The starting design is a nanobody modeled against a SLAP domain-containing protein from Lactobacillus, possibly a single domain of it.

Starting design: QVQLQESGGGLVQPGGSLRLSCAASGTDVRLSLMGWYRQAPGKERELVASINGGGTTLYAESVEGRFTISRDNVKNTLYLQMNSLKPEDTAMYYCRDFFTESWGQGTQVTVSS

Target: MKQKVKYLIVAALCAISFGPSSQLNSVHAASHSISKTIMHDAQAYSKEGKKVKGKYHAYSNVILDDQPIIIGTEPHAPYYKVKNKKQYLKANNIDGVKRKVNHNSYVYASSTRKAEPKVIKAGSTVTTYGGAYQFKNGLLYYRIGGPKKQYIKAQNLGAITGPVQKKLQ

Folding the sequences together gives this model.
């Protein structure tokens, strides 16, 4: 049986005491924003980690609070707050996850077609976006770029993390 | 390649203190979202604390006020200061880099009377 754990967030930019008279640090604690390109279609979530209305398409730009936070229960994941909205997007769909390449790997467009002839060498690092996909051949693949279809066999990158997503060709 | 190496665990009496360290390479602790997990015997692994690049921290309710997550940007090291330790804090403690989904090997903390 899973043990439920509640979490308390303590903002690092919380007020610093300014001597005997208290100052309203919330007045100067302006949010920092950053524009980022979404690299994988992103469902919006609430601060509690529940799906909410809103979906952001890959390769569009979005204005975010500049630092991600941990949202949800196990497995915990980093999320960005969309600026001025009660919407949170998984950072994996934006920044991706850097993964070691353990074996020389082709880049695929589908289970049967390479996206390009280039080989990504073992020992290098790739960034994967979103979760692994099961292709029609039964193998698992990660997306490593876009907008062109660009996938790498997950078996060449190490352990699969997160749920397997909808099958692709 | 991200590598995370924990240290500082050990045997301690109830009420005692320990400081765990996680030496990181292949990632910048100052800019990353990092955390500490623990796994007690017979229990699932749980997030204990995290800190993001802006310094925002998160603590499990069970450790809030007793544990402090921090980092040393010069040494590229993440810390967990654990005070007022209780037997229920006995667990293997793991360092986590959320951006690479990397784990350390763990360091054992045992709190016994």
């Amino acid at each position: 049986m899973k043990q439920k754990v509640k979490y308390l967030i303590v903002a690092a930019l919380c007020a610093i005491s300014f001597g005997p008279s208290s100052q309203l640090n919330s007045v100067h604690a302006a949010s920092h924003s950053i524009s980022k390109t979404i690299m994988h279609d992103a469902q919006a979530y609430s601060k509690e980690g529940k799906k909410v209305k809103g979906k952001y398409h890959a390769y569009s730009n979005v204005i975010l609070d500049d630092q991600p936070i941990i949202i949800g229960t196990e497995p915990h994941a980093p999320y960005y707050k969309v600026k001025n909205k009660k919407q949170y997007l998984k950072a994996n769909n934006i920044d991706g996850v850097k993964r070691k390449v353990n074996h020389n790997s082709y880049v695929y467009a589908s289970s049967t077609r390479k996206a390009e002839p280039k080989v990504i060498k073992a020992g290098s690092t790739v960034t994967t976006y979103g979760g692994a996909y099961q292709f029609k051949n039964g193998l698992l693949y990660y997306r490593i770029g876009g907008p062109k279809k660009q996938y790498i066999k997950a078996q060449n990158l190490g352990a699969i993390t997160g749920p397997v997503q909808k099958k692709l060709q | 390649q991200v590598q995370l190496q924990e240290s500082g665990g050990g045997l301690v009496q109830p009420g005692g203190s320990l400081r765990l360290s996680c030496a990181a390479s292949g990632t910048d602790v100052r800019l990353s979202l990092m955390g500490w997990y623990r796994q007690a015997p017979g229990k699932e692994r749980e997030l204990v604390a995290s800190i993001n690049g802006g310094g925002t921290t998160l603590y499990a309710e069970s450790v809030e006020g007793r544990f402090t997550i921090s980092r040393d940007n010069v040494k590229n090291t993440l810390y967990l200061q654990m005070n007022s330790l209780k037997p229920e804090d006995t667990a293997m403690y793991y360092c986590r880099d959320f951006f690479t989904e990397s784990w350390g090997q763990g360091t054992q903390v045992t709190v016994s009377s």

Residues are numbered sequentially along each chain, without an antibody numbering scheme. The binder's CDR2 and nearby framework form backbone hydrogen bonds along the target's Lys6 to Val10, and with its Gln67 and Pro68. Binder Leu33, Phe98 and Phe99 cover a largely nonpolar target patch of Pro68, Ile69, Ile70, His76 and Pro78, while binder Glu101 reaches target Arg99.

All structures and binding effects here are computed, and none has been tested experimentally. Each candidate is made from, and compared with, the best design so far, called the template. Edited residues always belong to the binder.

## Candidate 1

Problem: Ser50 grazes target Ile70, Asn52 hydrogen-bonds to target Pro68's backbone, Phe98 rests on target Ile70, His76 and Pro78, and Thr100 brushes target Val97 and Lys98. Weaker or stronger: the binder with serine 50 and asparagine 52 to tyrosine, phenylalanine 98 to aspartate and threonine 100 to leucine?

Solution: Much weaker, by prediction, with no reliable pose. Burying aspartate in a nonpolar patch could be costly, but the edits cannot be judged separately.

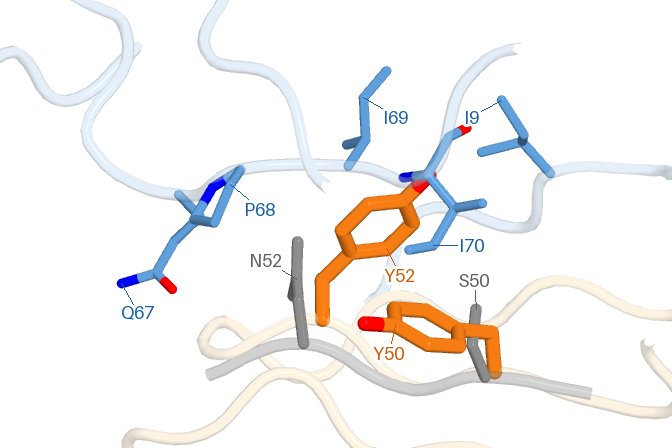
Asparagine 52 and serine 50 to tyrosine, overlaid on the template pose near target Pro68 and Ile70, with old side chains gray, new ones orange and target residues blue. In every panel, a dashed line is a polar contact in that particular model; the text follows the consensus of the predictions, so the two can differ.

## Candidate 2

Problem: Leu33 contacts target Pro68, Ile69, Ile70 and Pro78; Leu58 contacts target Tyr7 and Ile9. Tyr59 pairs backbones with target Leu8. Glu101 salt-bridges target Arg99, lies against target Val97 and hydrogen-bonds to target Thr161. After leucine 33 to valine, leucine 58 to isoleucine, tyrosine 59 to lysine and glutamate 101 to leucine, how well does this binder bind?

Solution: Probably better than before, and this becomes the template. Val33 keeps target Ile70. Ile58 meets target Leu24, Ser26 and Ile70, and Lys59 pairs backbones with target Asn25. Leu101 packs against target Val97 and Thr161, without the salt bridge. Binder Phe99 gains target Ala91 and Asp95, while binder Gln1 loses its bond to target Thr125. Nonpolar packing may outweigh the lost polar contacts, though no single edit can be credited.

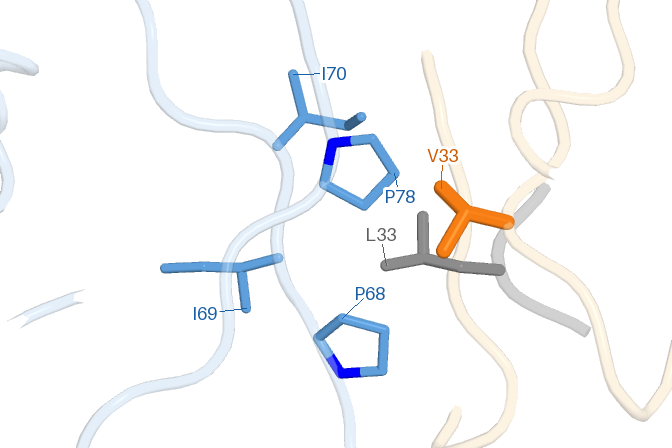
Leucine 33 to valine beside target Pro68, Ile69, Ile70 and Pro78.

## Candidate 3

Problem: Val33 touches target Ile70, Gly54's backbone bonds to target Gln67, Gly55 skims target Ala29, and Phe98 covers the nonpolar patch. What happens to binding with valine 33 to arginine, glycine 54 to methionine, glycine 55 to aspartate and phenylalanine 98 to leucine?

Solution: Predicted binding gets far weaker, and no dependable pose emerges. Arginine may suit the nonpolar patch poorly, but any of these edits could contribute.

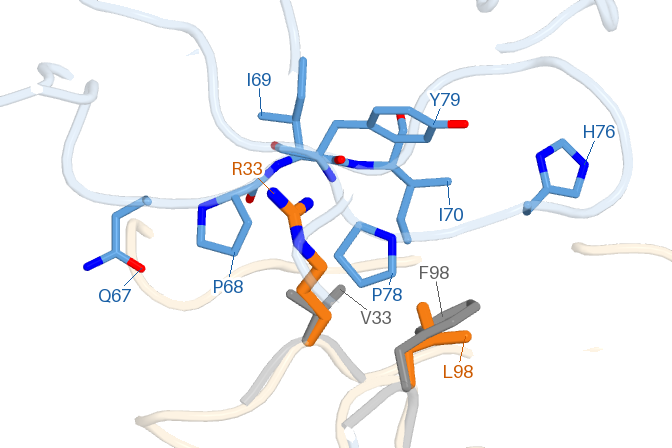
Valine 33 to arginine and phenylalanine 98 to leucine, overlaid on the template pose near target Ile70 and Pro78.

## Candidate 4

Problem: Asn52 hydrogen-bonds to target Pro68's backbone. Weaker or stronger: the binder with asparagine 52 to aspartate?

Solution: Much weaker in the model, which cannot place it reliably. Proline's backbone can only accept a hydrogen bond. Aspartate resembles asparagine in shape but lacks its donor amide and brings a negative charge, which likely explains the loss.

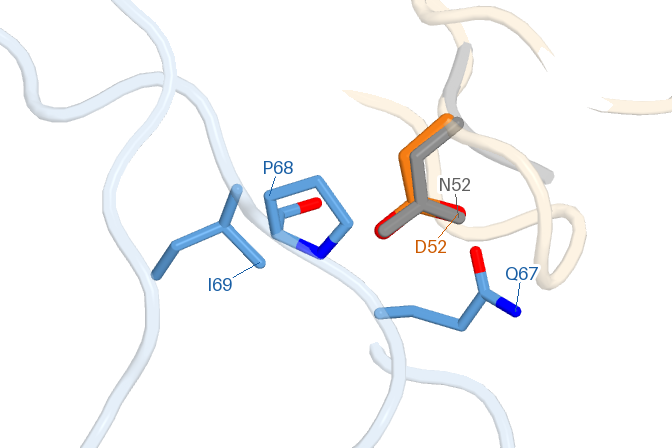
Asparagine 52 to aspartate, overlaid on the template pose near target Gln67 and Pro68.

## Candidate 5

Problem: Gly53's backbone hydrogen-bonds to target Gln67. After glycine 53 to asparagine, how well does this binder bind?

Solution: Probably less well than before. Asn53 bonds to target Asp66's backbone, but both it and binder Gly54 lose their bonds to Gln67. The loop may need glycine's flexibility to make them.

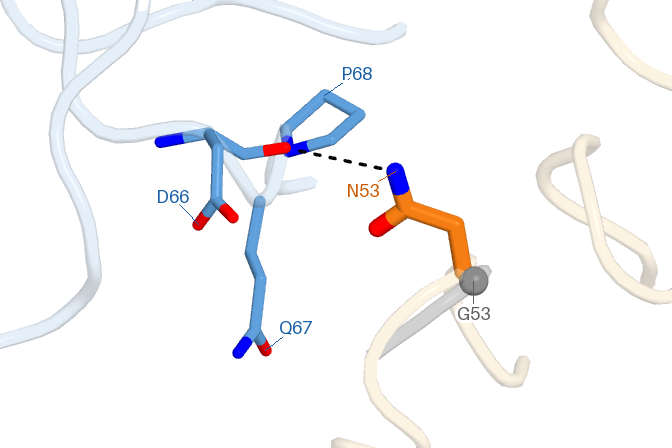
Glycine 53 to asparagine beside target Asp66, Gln67 and Pro68.

## Candidate 6

Problem: Gly55 makes only glancing contact with target Ala29. What happens to binding if we go with glycine 55 to tyrosine?

Solution: It is predicted to improve, making this the template. Tyr55 only brushes target Val10, but the pose shifts: binder Ile58 gains target Tyr7, and binder Thr56 leaves target His28. The benefit may be indirect, since the ring's own contact explains little.

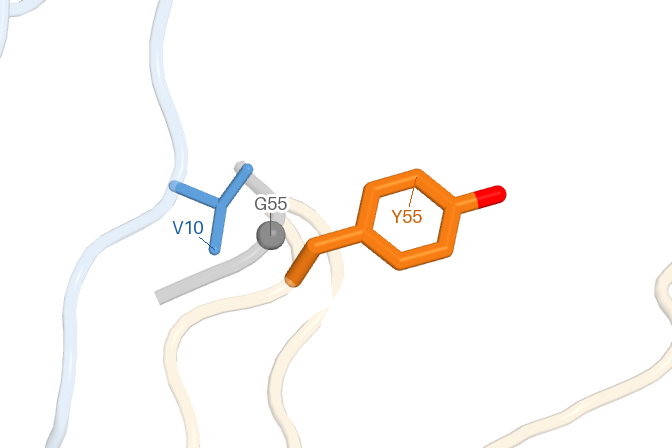
Glycine 55 to tyrosine near target Val10.

## Candidate 7

Problem: Ser50 and Lys59 lightly touch target Ile70 and Lys6, respectively. Ile58 lies against target Tyr7 and Ile70, and Phe98 against the nonpolar patch. Weaker or stronger: the binder with serine 50 to lysine, isoleucine 58 to leucine, lysine 59 to methionine and phenylalanine 98 to tyrosine?

Solution: Much weaker, the model suggests, with no settled pose. A charge or hydroxyl near target Ile70 may be unwelcome, but the cause is not isolated.

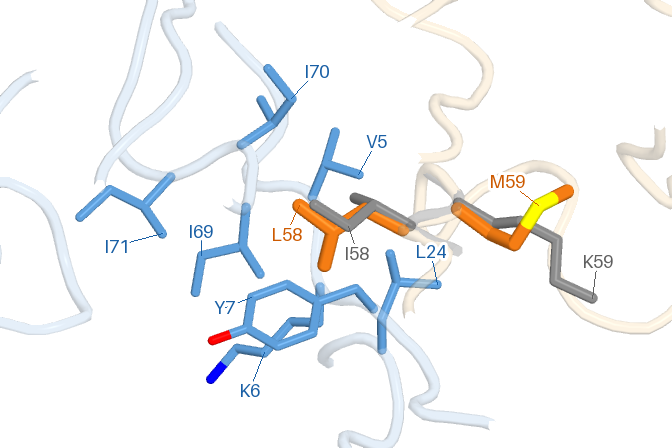
Isoleucine 58 to leucine and lysine 59 to methionine, overlaid on the template pose near target Lys6, Tyr7 and Ile70.

## Candidate 8

Problem: Thr56 rests against target Ile69. After threonine 56 to leucine, how well does this binder bind?

Solution: Probably less well than before. Leu56 keeps Ile69 and adds target Ile9 and Ala11. These seem suitable partners for leucine, so the contacts do not explain the decline.

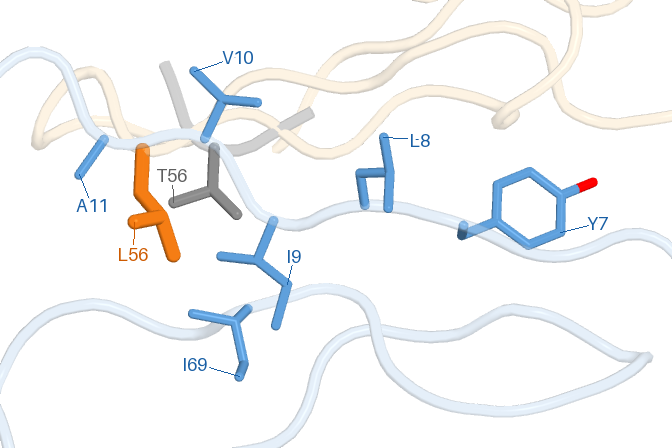
Threonine 56 to leucine beside target Ile9, Ala11 and Ile69.

## Candidate 9

Problem: Thr100 just reaches target Val97 and Lys98. What happens to binding if we go with threonine 100 to isoleucine?

Solution: Predicted binding improves, and the edit joins the template. Ile100 packs against Lys98, while binder Leu101 gains a backbone hydrogen bond with Lys98 and contact with target Arg99. Isoleucine keeps threonine's strand-favoring branched shape and may sit better on lysine's hydrocarbon stem.

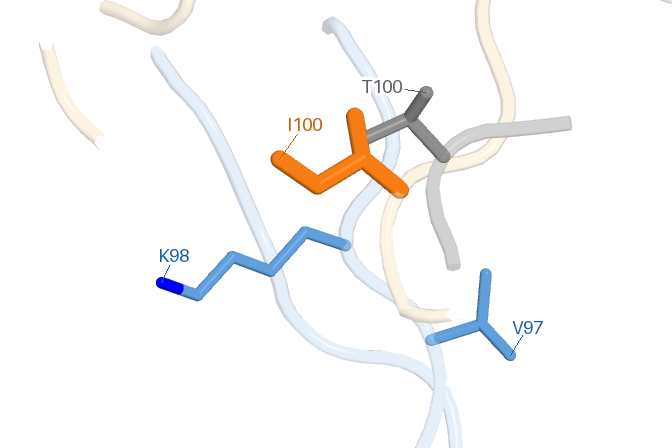
Threonine 100 to isoleucine beside target Val97 and Lys98.

## Candidate 10

Problem: Phe98 sits on target Ile70, His76 and Pro78. Weaker or stronger: the binder with phenylalanine 98 to arginine?

Solution: Much weaker, by prediction, and its placement is uncertain. This edit alone suffices, suggesting that the patch favors phenylalanine's flat, nonpolar ring over a flexible, charged chain.

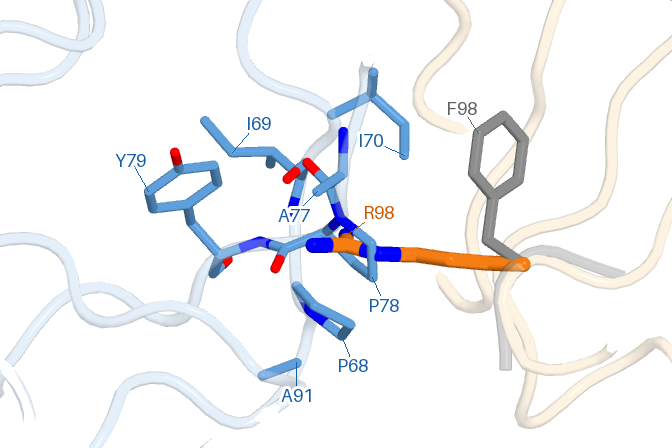
Phenylalanine 98 to arginine, overlaid on the template pose near target Ile70 and Pro78.

## Candidate 11

Problem: Asn52 bonds to target Pro68, Thr57 pairs backbones with target Val10, Ile58 contacts target Tyr7, Ile9 and Ile70, and Phe98 covers the patch. After asparagine 52 to tryptophan, threonine 57 to histidine, isoleucine 58 to leucine and phenylalanine 98 to aspartate, how well does this binder bind?

Solution: Probably far less well, with no trustworthy pose. Losing Asn52 or Phe98 might be enough, so little can be inferred about the other edits.

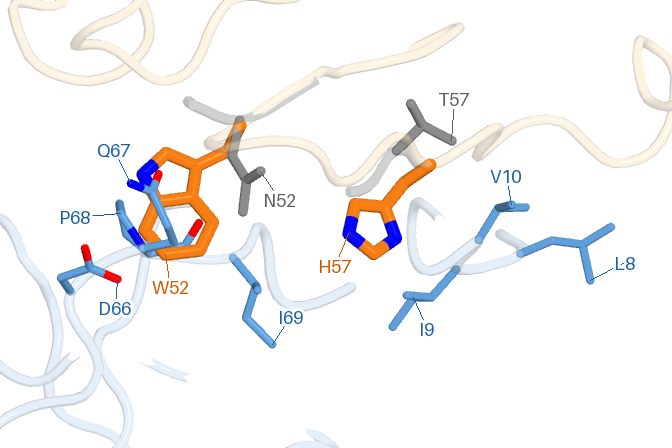
Asparagine 52 to tryptophan and threonine 57 to histidine, overlaid on the template pose near target Val10 and Pro68.

## Candidate 12

Problem: Val33 contacts target Pro68 and Ile70, and Ile58 target Tyr7, Ile9 and Ile70. Lys59 pairs backbones with target Leu8, and Leu101 lies along target Val97 to Arg99. What happens to binding with valine 33 to phenylalanine, isoleucine 58 to lysine, lysine 59 to tyrosine and leucine 101 to glycine?

Solution: Modeled binding gets far weaker, and the pose is unresolved. Crowding at 33, buried charge at 58 and lost packing at 101 are all possible causes.

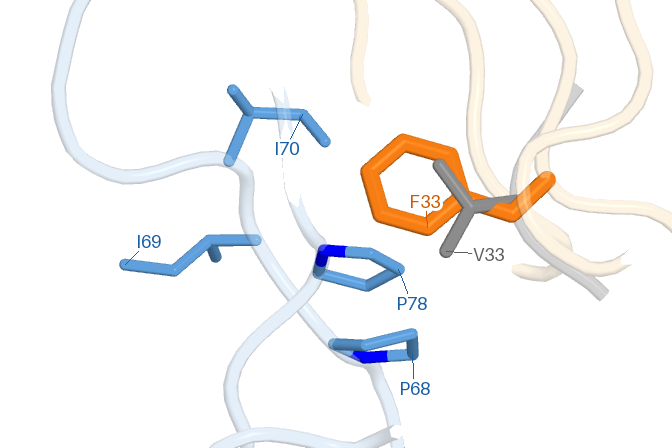
Valine 33 to phenylalanine beside target Pro68, Ile69, Ile70 and Pro78.

## Candidate 13

Problem: Asn52 bonds to target Pro68, Tyr55 grazes target Val10 and Ala12, Phe98 covers the patch, and Ile100 contacts target Lys98. Weaker or stronger: the binder with asparagine 52 to tyrosine, tyrosine 55 to phenylalanine, phenylalanine 98 to glutamine and isoleucine 100 to valine?

Solution: Much weaker in the prediction, without a convincing pose. The edits at 55 and 100 are conservative, so suspicion falls on 52 and 98, though neither is isolated here.

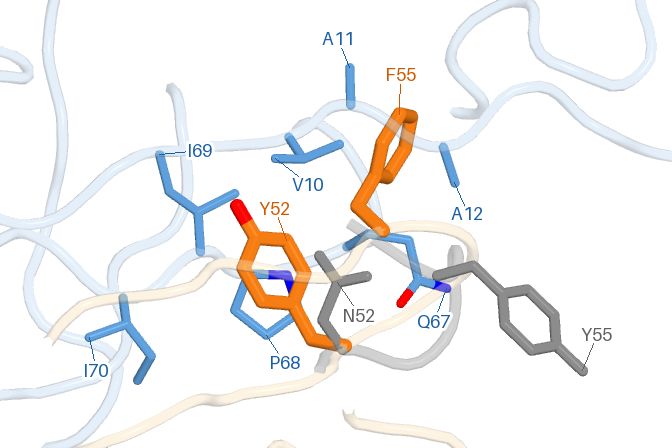
Asparagine 52 to tyrosine and tyrosine 55 to phenylalanine, overlaid on the template pose near target Val10, Ala12 and Pro68.

## Candidate 14

Problem: Thr56 now only skims the target from Ile9 to Ala12. After threonine 56 to tyrosine, how well does this binder bind?

Solution: Probably about as well as before, so the template stays. Tyr56 packs against target Ile9 and Ile69, and binder Thr57 and Lys59 gain contacts with target Val10. As with leucine here, extra contact brings no predicted benefit.

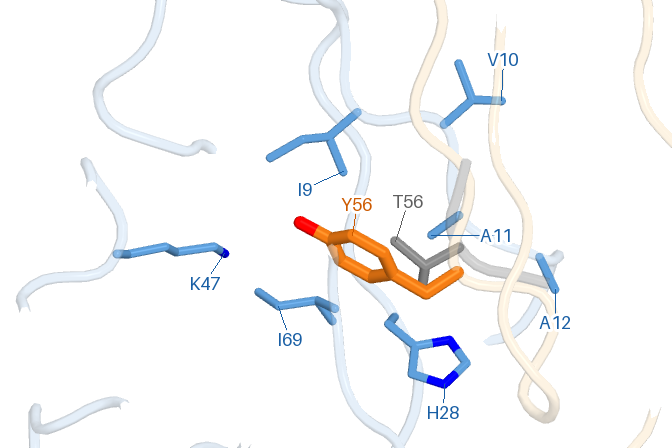
Threonine 56 to tyrosine near target Ile9, Val10 and Ile69.

## Candidate 15

Problem: Gly54's backbone hydrogen-bonds to target Gln67. What happens to binding if we go with glycine 54 to tyrosine?

Solution: It is predicted to weaken. Tyr54 contacts target His32 and Gln67 and hydrogen-bonds to target Asp66, but the backbone bond is gone. As at 53, a side chain may disturb the loop's fit.

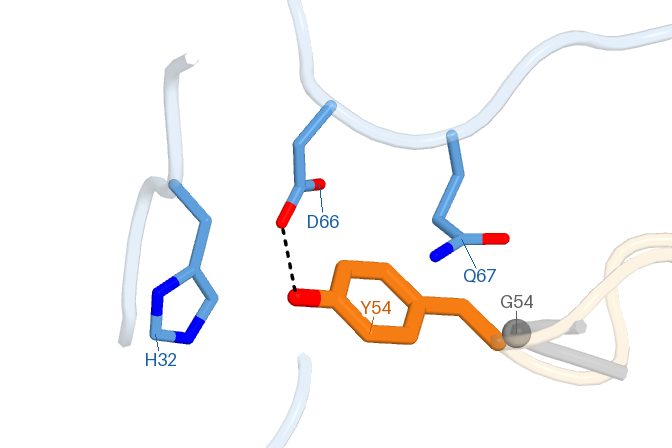
Glycine 54 to tyrosine beside target His32, Asp66 and Gln67.

## Candidate 16

Problem: Leu101 lies against target Val97 and Arg99 and pairs backbones with target Lys98. Weaker or stronger: the binder with leucine 101 to tyrosine?

Solution: Weaker, according to the model. The pose shifts, and Tyr101 holds no lasting target contact. Its rigid ring may not fit where leucine does.

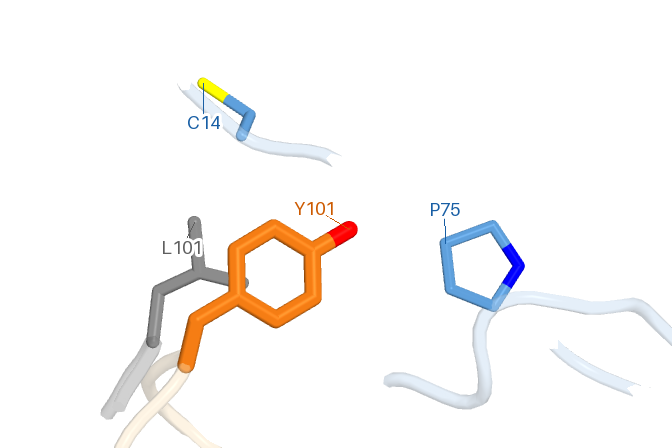
Leucine 101 to tyrosine near target Cys14 and Pro75, with the template overlaid on the new pose.

## What the predictions favor

The best design is candidate 9, which carries the edits of candidates 2, 6 and 9. It has a confidently modeled interface and is predicted to bind far better than the starting design.

Final design: QVQLQESGGGLVQPGGSLRLSCAASGTDVRLSVMGWYRQAPGKERELVASINGGYTTIKAESVEGRFTISRDNVKNTLYLQMNSLKPEDTAMYYCRDFFILSWGQGTQVTVSS

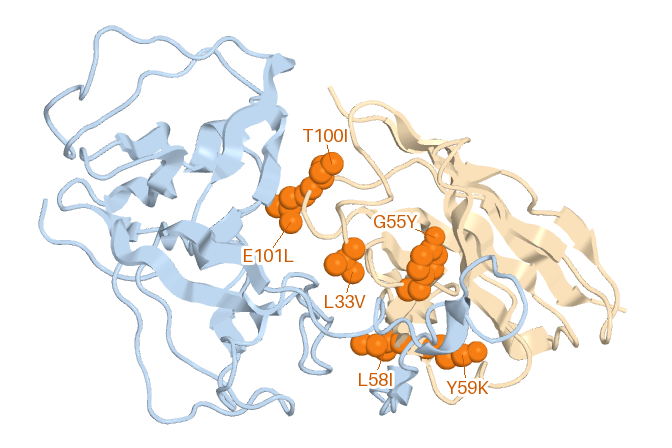
The final complex, with the target pale blue, the binder pale orange and side chains that differ from the start as orange spheres.

The predictions favor a binder that pairs backbones with exposed target strands and covers the nonpolar surface nearby. Binder Leu47, Thr57, Lys59 and Glu61 make backbone bonds along the target's Lys6 to Val10. The target's Gln67 and Pro68 appear to want glycines at binder positions 53 and 54 and asparagine's donor amide at 52.

The target patch around Ile70 and Pro78 suits binder Phe98 and Phe99, with the aliphatic Val33 and Ile58 alongside. The target's Val97 to Arg99 suits isoleucine at binder position 100 and leucine at 101, and tyrosine at 55 seems to help indirectly.

The models argue against replacing binder Asn52 or Phe98, especially with charged residues, adding side chains at 53 or 54, or placing tyrosine at 101. Enlarging position 56 adds contacts without improving predicted binding.